# Mutating a helical minibinder against D-ribose pyranase

The target was bacterial D-ribose pyranase: MKKSILLNSNISHQISCMRHKDQIVIGDAGLPVPQGVSEIDLAITRGVPDFFTVLKTVLSELCIEKIILAEELKTAGPESIKIHDGILSLVKLMEAESGIKVETEYVTHEVFKSRTAESKAVIRTGEFTPYSNIILVSGVVF

The starting design was a minibinder of 68 residues: QHRPSIKELIAFLRYLLEELADTAEALAEDPGSERIRRNLIRLAEQIAETIEEIEENAREHRHHHHHQ

Folding the sequences together gives this model.
Amino acid sequence: MKKSILLNSNISHQISCMRHKDQIVIGDAGLPVPQGVSEIDLAITRGVPDFFTVLKTVLSELCIEKIILAEELKTAGPESIKIHDGILSLVKLMEAESGIKVETEYVTHEVFKSRTAESKAVIRTGEFTPYSNIILVSGVVF
Amino acid sequence: QHRPSIKELIAFLRYLLEELADTAEALAEDPGSERIRRNLIRLAEQIAETIEEIEENAREHRHHHHHQ
């Protein structure tokens, strides 16, 4: 029986296949998926699942060394800013618990989308807050 | 999770319109891409659904519309 909070088999499989520096994306409902990238579509309806539920669940299983965010997330409005601040708080909590530093890189949304072409998969959420997208870069535990 | 307000729906609509324009440009550069075409179709569907949801939200007084 699985002991973790991550129950989704497609996400679990993808994480188990990821190596150092491999990338996975968690995206809002509107983020396009690049050619050649797998999509794990979790969206049920507007707002379900929300961005943070998915992010917290993935981070319970994936060791990361870096996150990539769009610059626009910091300025697109109060709801986008709440998402941004929540991401940074969660990363700080993960750093404190693991002792592993996590680099944060900001790029324009256009550059963000081109970077997603390098990812193993895009996990689509039901999140309606604009620019609620993150690239997670796999680290090592050794 | 909360239900989106009209302001939140309009913000999402604007975001989708930007993604649609960008996806159309990407398709022009790679016209044979099935993935880009699927992205474009999905964005168009989401735009329509978001507009419908804005209209439904604005009709919070649906019972006032029904006395016709």

Everything said here about structure and binding comes from computational prediction rather than measurement.

## The site

The site consisted largely of two target loop segments, Asp28 to Gln35 and Glu127 to Tyr131, bordered by charged and polar side chains. The binder's first helix laid Leu9, Phe12 and Tyr15 against these loops, while its Glu19 and Asp22 reached target Lys113. The second helix followed the target from Ala29 to Val37 and formed salt bridges with target Glu39, Asp41 and Arg46.

Each trial modified the working design, meaning the best sequence up to that point.

## Trial 1: E49D

E49D brought a large predicted loss. Binder Glu49, in the second helix, had no steady contact with the target, and the variant could not be placed reliably. The contacts did not explain the result, although aspartate's lower helix propensity may have contributed.

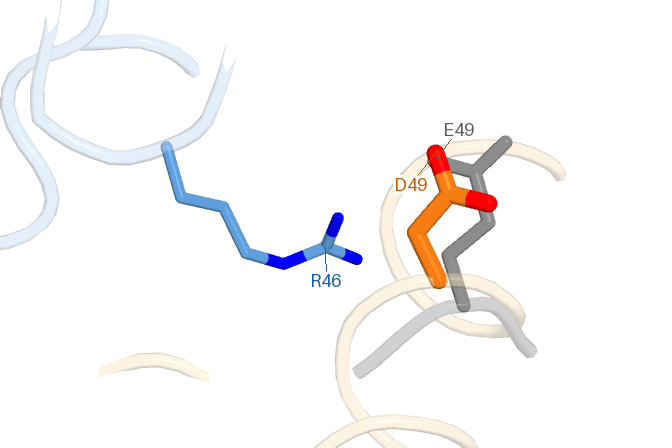
E49D overlaid on the earlier pose near target Arg46, with the old side chain gray, the new one orange and the target blue. In every panel, a dashed line is a polar contact in that particular model; only those that persist from model to model count as bonds in the text.

## Trial 2: E19R

With E19R, predicted affinity fell sharply. Binder Glu19 had rested on target Pro32, hydrogen-bonded to His109 and paired with Lys113. No dependable pose emerged for the variant, plausibly because arginine turned the attraction to that lysine into repulsion.

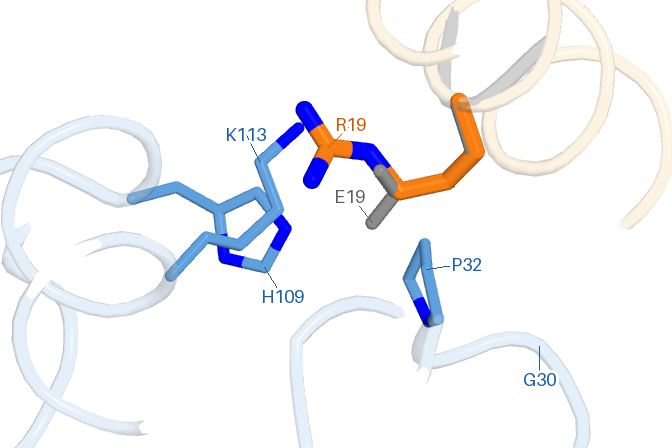
E19R overlaid on the earlier pose beside target Pro32, His109 and Lys113.

## Trial 3: Y15W

Y15W was predicted to be severely damaging. Binder Tyr15 had hydrogen-bonded to target Asp28 and Asn133 while nestling against His109, Pro130 and Tyr131. Tryptophan is bulkier and lacks the hydroxyl, which may explain why the variant found no convincing fit.

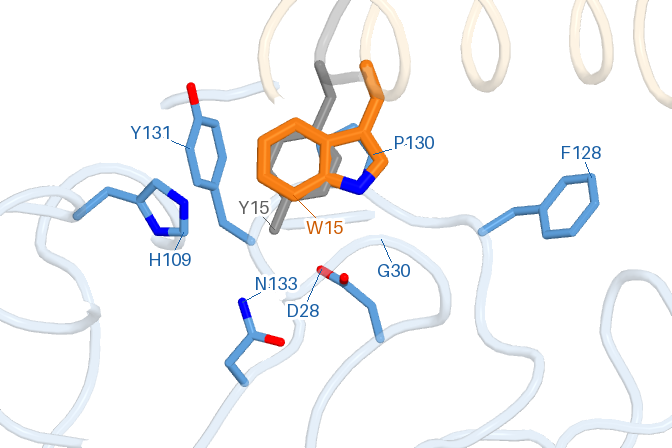
Y15W among target Asp28, His109, Pro130, Tyr131 and Asn133.

## Trial 4: R35W/R42Y

R35W/R42Y was predicted to be tolerated, ranking about level with the working design, and was not retained. Binder Arg35 had lain against target Val33 and Gln35 and bonded to the Val37 backbone; tryptophan lay against Pro34 and Gln35 and bonded to the Val33 backbone. At binder position 42, tyrosine gave up salt bridges to target Glu39 and Asp41, but removed a positive charge beside Arg124 and hydrogen-bonded to that residue and the Ala29 backbone.

Elsewhere, binder Phe12 and Glu19 gained packing, while Ser33, Asn39 and Gln46 lost hydrogen bonds. The exchanges apparently cancelled out.

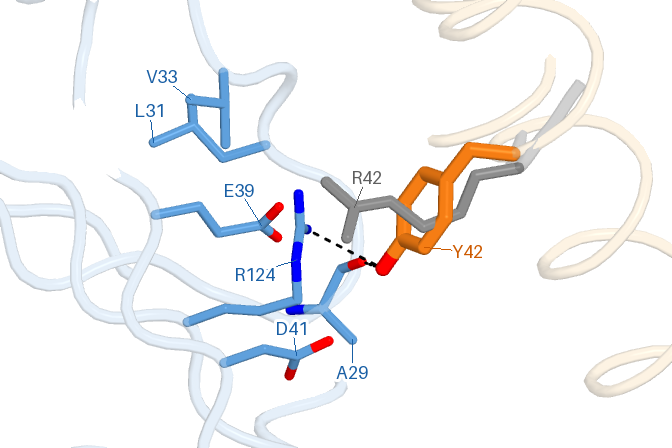
R42Y with target Ala29, Glu39, Asp41 and Arg124.

## Trial 5: D22N

The D22N variant ranked far lower. Binder Asp22 had formed a salt bridge with target Lys113 while lying near the like-charged Glu110. The neutral amide left the binder's placement uncertain, suggesting that the attraction had outweighed the repulsion.

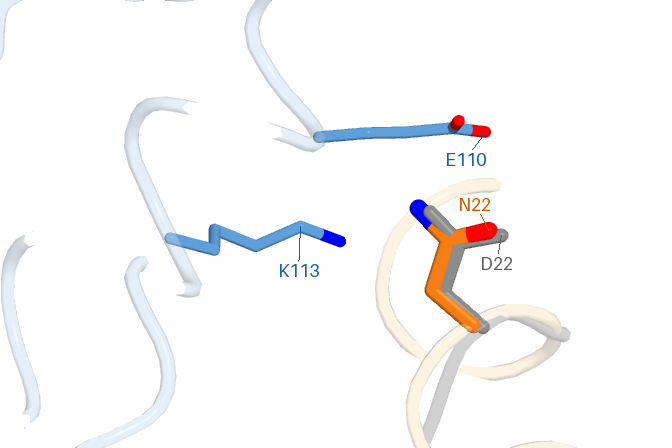
D22N overlaid on the earlier pose beside target Glu110 and Lys113.

## Trial 6: L9F/N39S

A large predicted loss followed L9F/N39S. Binder Leu9 had touched target Phe128, and binder Asn39 had packed against target Pro32 and bonded to the Val33 backbone. Phenylalanine may have been too bulky or serine too short, but the variant had no reliable pose and neither mutation was tried alone.

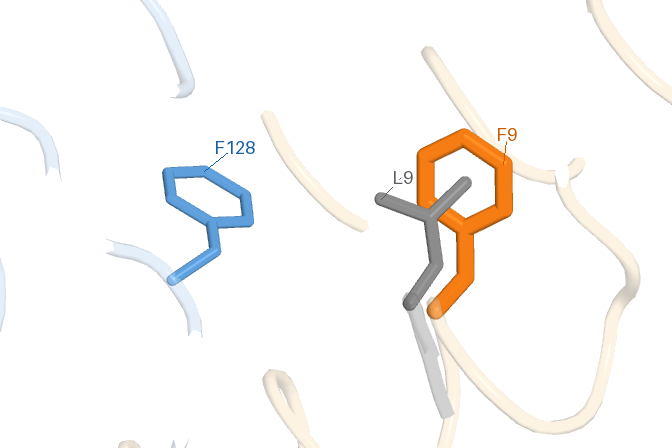
L9F overlaid on the earlier pose next to target Phe128.

## Trial 7: L16K

L16K lowered predicted affinity. Binder Leu16 had only grazed target Gly30, so lost contact explained little. The variant could not be positioned with confidence, perhaps because a charge was poorly accommodated so close to the nonpolar part of the interface.

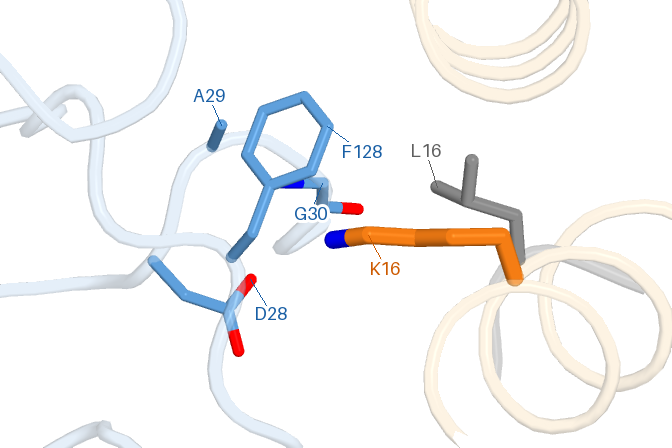
L16K near target Asp28, Ala29, Gly30 and Phe128.

## Trial 8: R35W/R42H

R35W/R42H ranked lower than the working design. It gave no trustworthy pose, and differed from the tolerated pair in trial 4 only at binder position 42. Histidine presumably surrendered arginine's salt bridges to target Glu39 and Asp41 without supplying tyrosine's compensating hydrogen bonds.

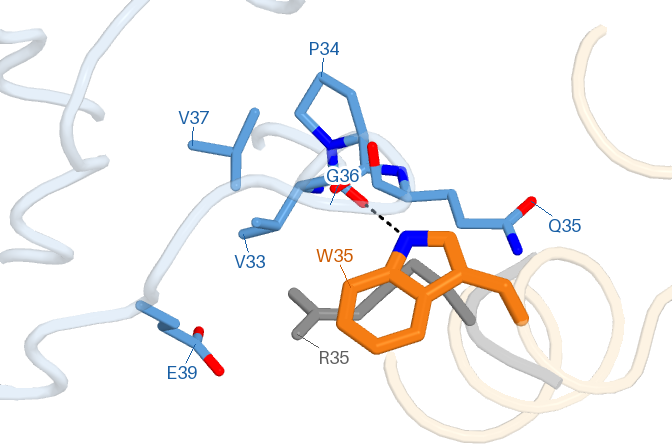
R35W beside target Val33, Pro34, Gln35 and Val37.

## Trial 9: F12I

Predicted affinity dropped steeply with F12I. The ring of binder Phe12 had spanned target Ala29 and Phe128, one from each loop. The variant lacked a well-defined pose, and the shorter, branched isoleucine probably could not bridge that space.

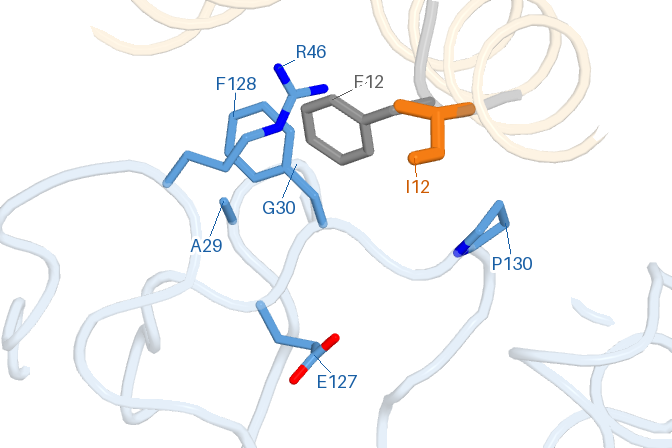
F12I with target Ala29, Gly30, Phe128 and Pro130.

## Trial 10: R35Q

R35Q produced a large predicted gain and entered the working design. The binder's new glutamine still lay against target Val33 and Gln35, but lacked arginine's hydrogen bond to the Val37 backbone. Farther away, binder Phe12 gained contact with target Thr129 and Pro130, while binder Tyr15 lost its packing against target His109. A smaller, neutral residue may have let the binder settle better, though the local contacts did not account for so large an effect.

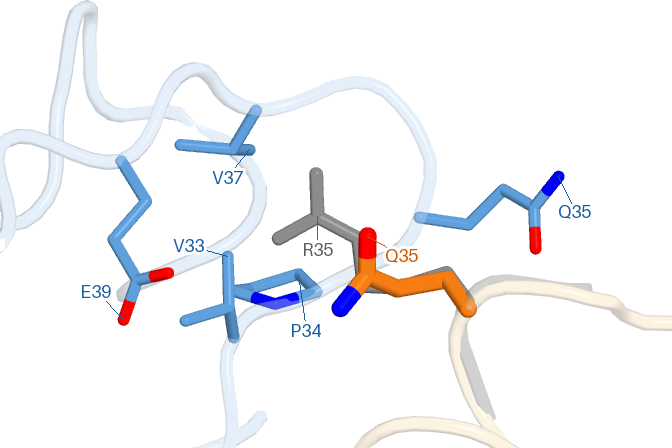
R35Q beside target Val33, Pro34, Gln35 and Val37.

## Trial 11: Y15I/N39V

Y15I/N39V ranked far below the new working design. Neither aliphatic side chain could reproduce the hydrogen bonds from binder Tyr15 to target Asp28 and Asn133, or from binder Asn39 to the target Val33 backbone. No credible pose remained, and either mutation could have been responsible.

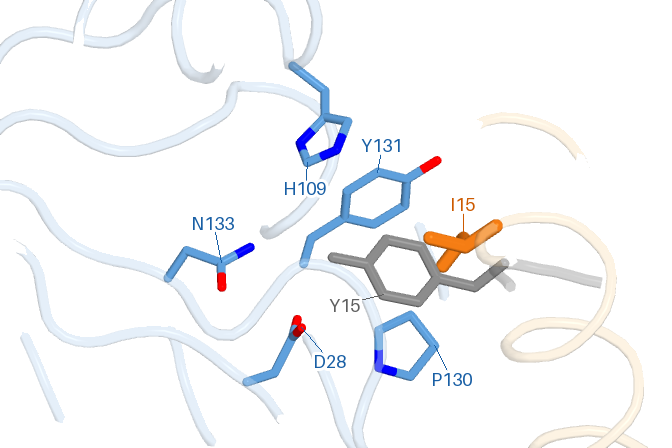
Y15I among target Asp28, His109, Pro130, Tyr131 and Asn133.

## Trial 12: F12I/L16D

F12I/L16D was predicted to be highly damaging. Binder Phe12 had covered target Phe128, Thr129 and Pro130, with binder Leu16 skimming target Gly30. The variant adopted a different pose, in which its Ile12 met target Leu88, Ser89 and Lys92 and its Asp16 bonded to Ser89. As with isoleucine alone, the original fit appeared to have been disrupted.

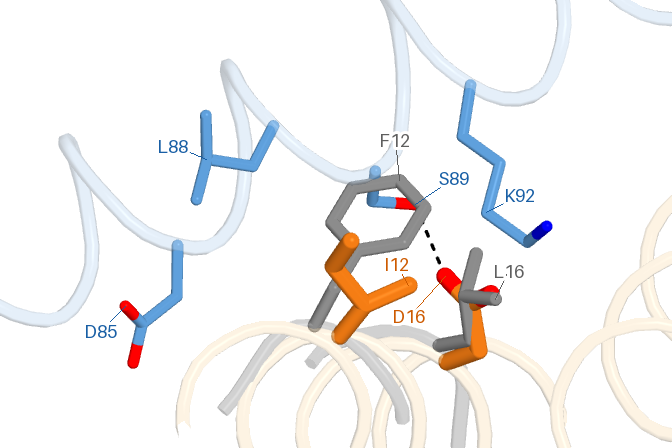
F12I/L16D near target Leu88, Ser89 and Lys92, with the old binder overlaid on the new pose.

## Trial 13: S33N/Q35R

Predicted affinity fell with S33N/Q35R. Ser33, in the binder's connecting loop, had hydrogen-bonded to target Gln35, which asparagine scarcely reached. The restored binder Arg35 bonded to the target backbone at Val33, Pro34 and Val37, so additional hydrogen bonds did not ensure a higher rank. Trial 10 suggested a cost for the reversion, but the share of S33N was unresolved.

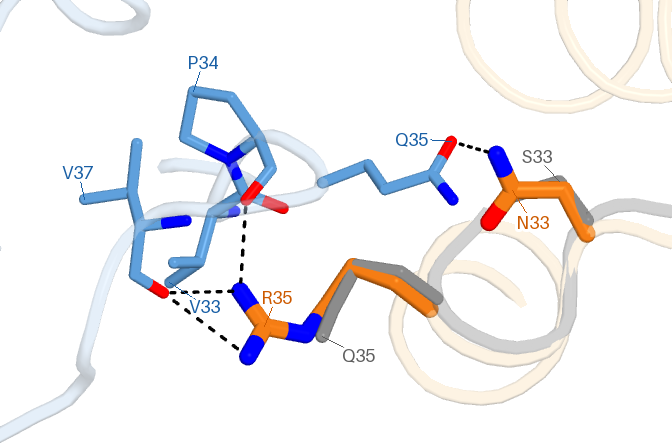
S33N/Q35R beside target Val33, Pro34, Gln35 and Val37.

## Trial 14: H2Q/N39Y

H2Q/N39Y incurred a heavy predicted loss. Binder His2 had no persistent target contact, whereas binder Asn39 had fitted against target Pro32 and the Val33 backbone. Crowding by tyrosine was a plausible cause, although the pose was uncertain and the mutations were not separated.

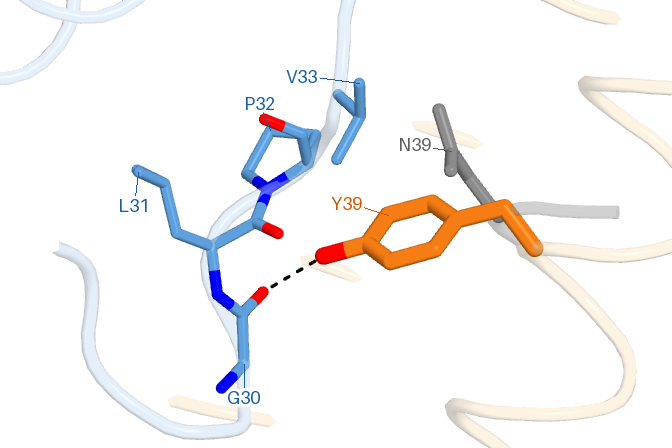
N39Y against target Gly30, Leu31, Pro32 and Val33.

## Trial 15: F12W/E49Q

With F12W/E49Q, predicted affinity rose sharply, and both mutations were kept. Binder Trp12 preserved phenylalanine's contacts with target Phe128, Thr129 and Pro130 and extended to Asp28, Ala29 and Gly30. The larger ring plausibly filled the space between the loops more completely. Binder Gln49, like the glutamate before it, made no steady contact, but trial 1 had shown that this position could matter, so the credit belonged to the pair.

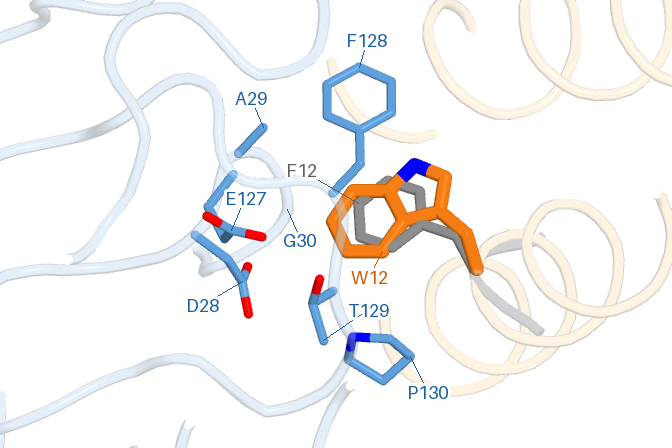
F12W with target Asp28, Ala29, Gly30, Phe128, Thr129 and Pro130.

## Trial 16: H2R

H2R left predicted affinity essentially unchanged and was not adopted. Neither histidine nor arginine at this position in the binder's N-terminal loop engaged the target consistently.

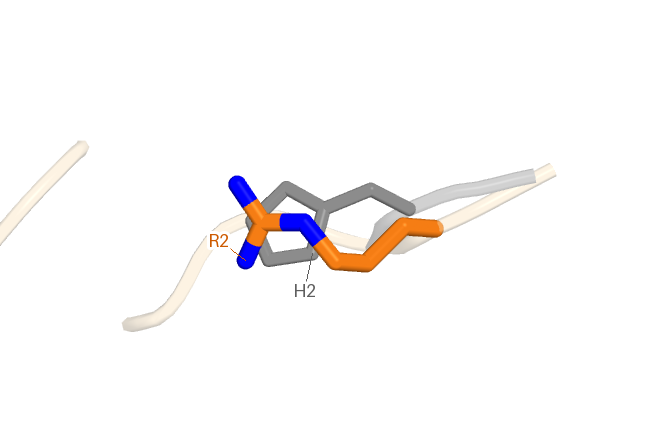
H2R, with no target residue near enough to be drawn.

## The final design

The best design overall carried F12W/R35Q/E49Q, ranked far higher than the start and had a confidently predicted interface.

Its sequence was: QHRPSIKELIAWLRYLLEELADTAEALAEDPGSEQIRRNLIRLAEQIAQTIEEIEENAREHRHHHHHQ

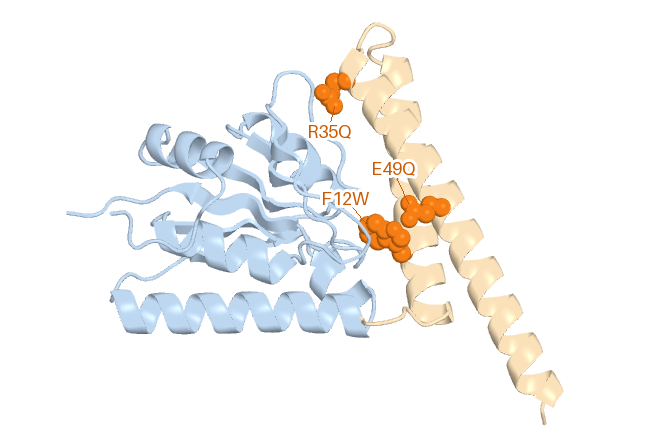
The final complex, with the target pale blue, the binder pale orange and the F12W/R35Q/E49Q side chains as orange spheres.

## What this target wants from a binder

The predictions favored an aromatic core on the binder's first helix: tryptophan at position 12 to span both target loops, and tyrosine at 15 to bond with target Asp28 and Asn133. Beside these, they favored acidic residues at binder positions 19 and 22, facing target Lys113.

On the second helix, they favored glutamine over arginine at 35, asparagine at 39 for the target backbone, and glutamine at 49, tested only alongside Trp12. Binder Arg42 suited target Glu39 and Asp41, although tyrosine was tolerated there together with Trp35.

The single changes to avoid, by these predictions, were isoleucine at binder position 12, tryptophan at 15, lysine at 16, charge reversal at 19, neutralization at 22 and aspartate at 49. Every pair that replaced Asn39 also ranked far lower. Added bulk was thus favored between the target loops, while the neighboring polar sites favored closely matched shape and charge.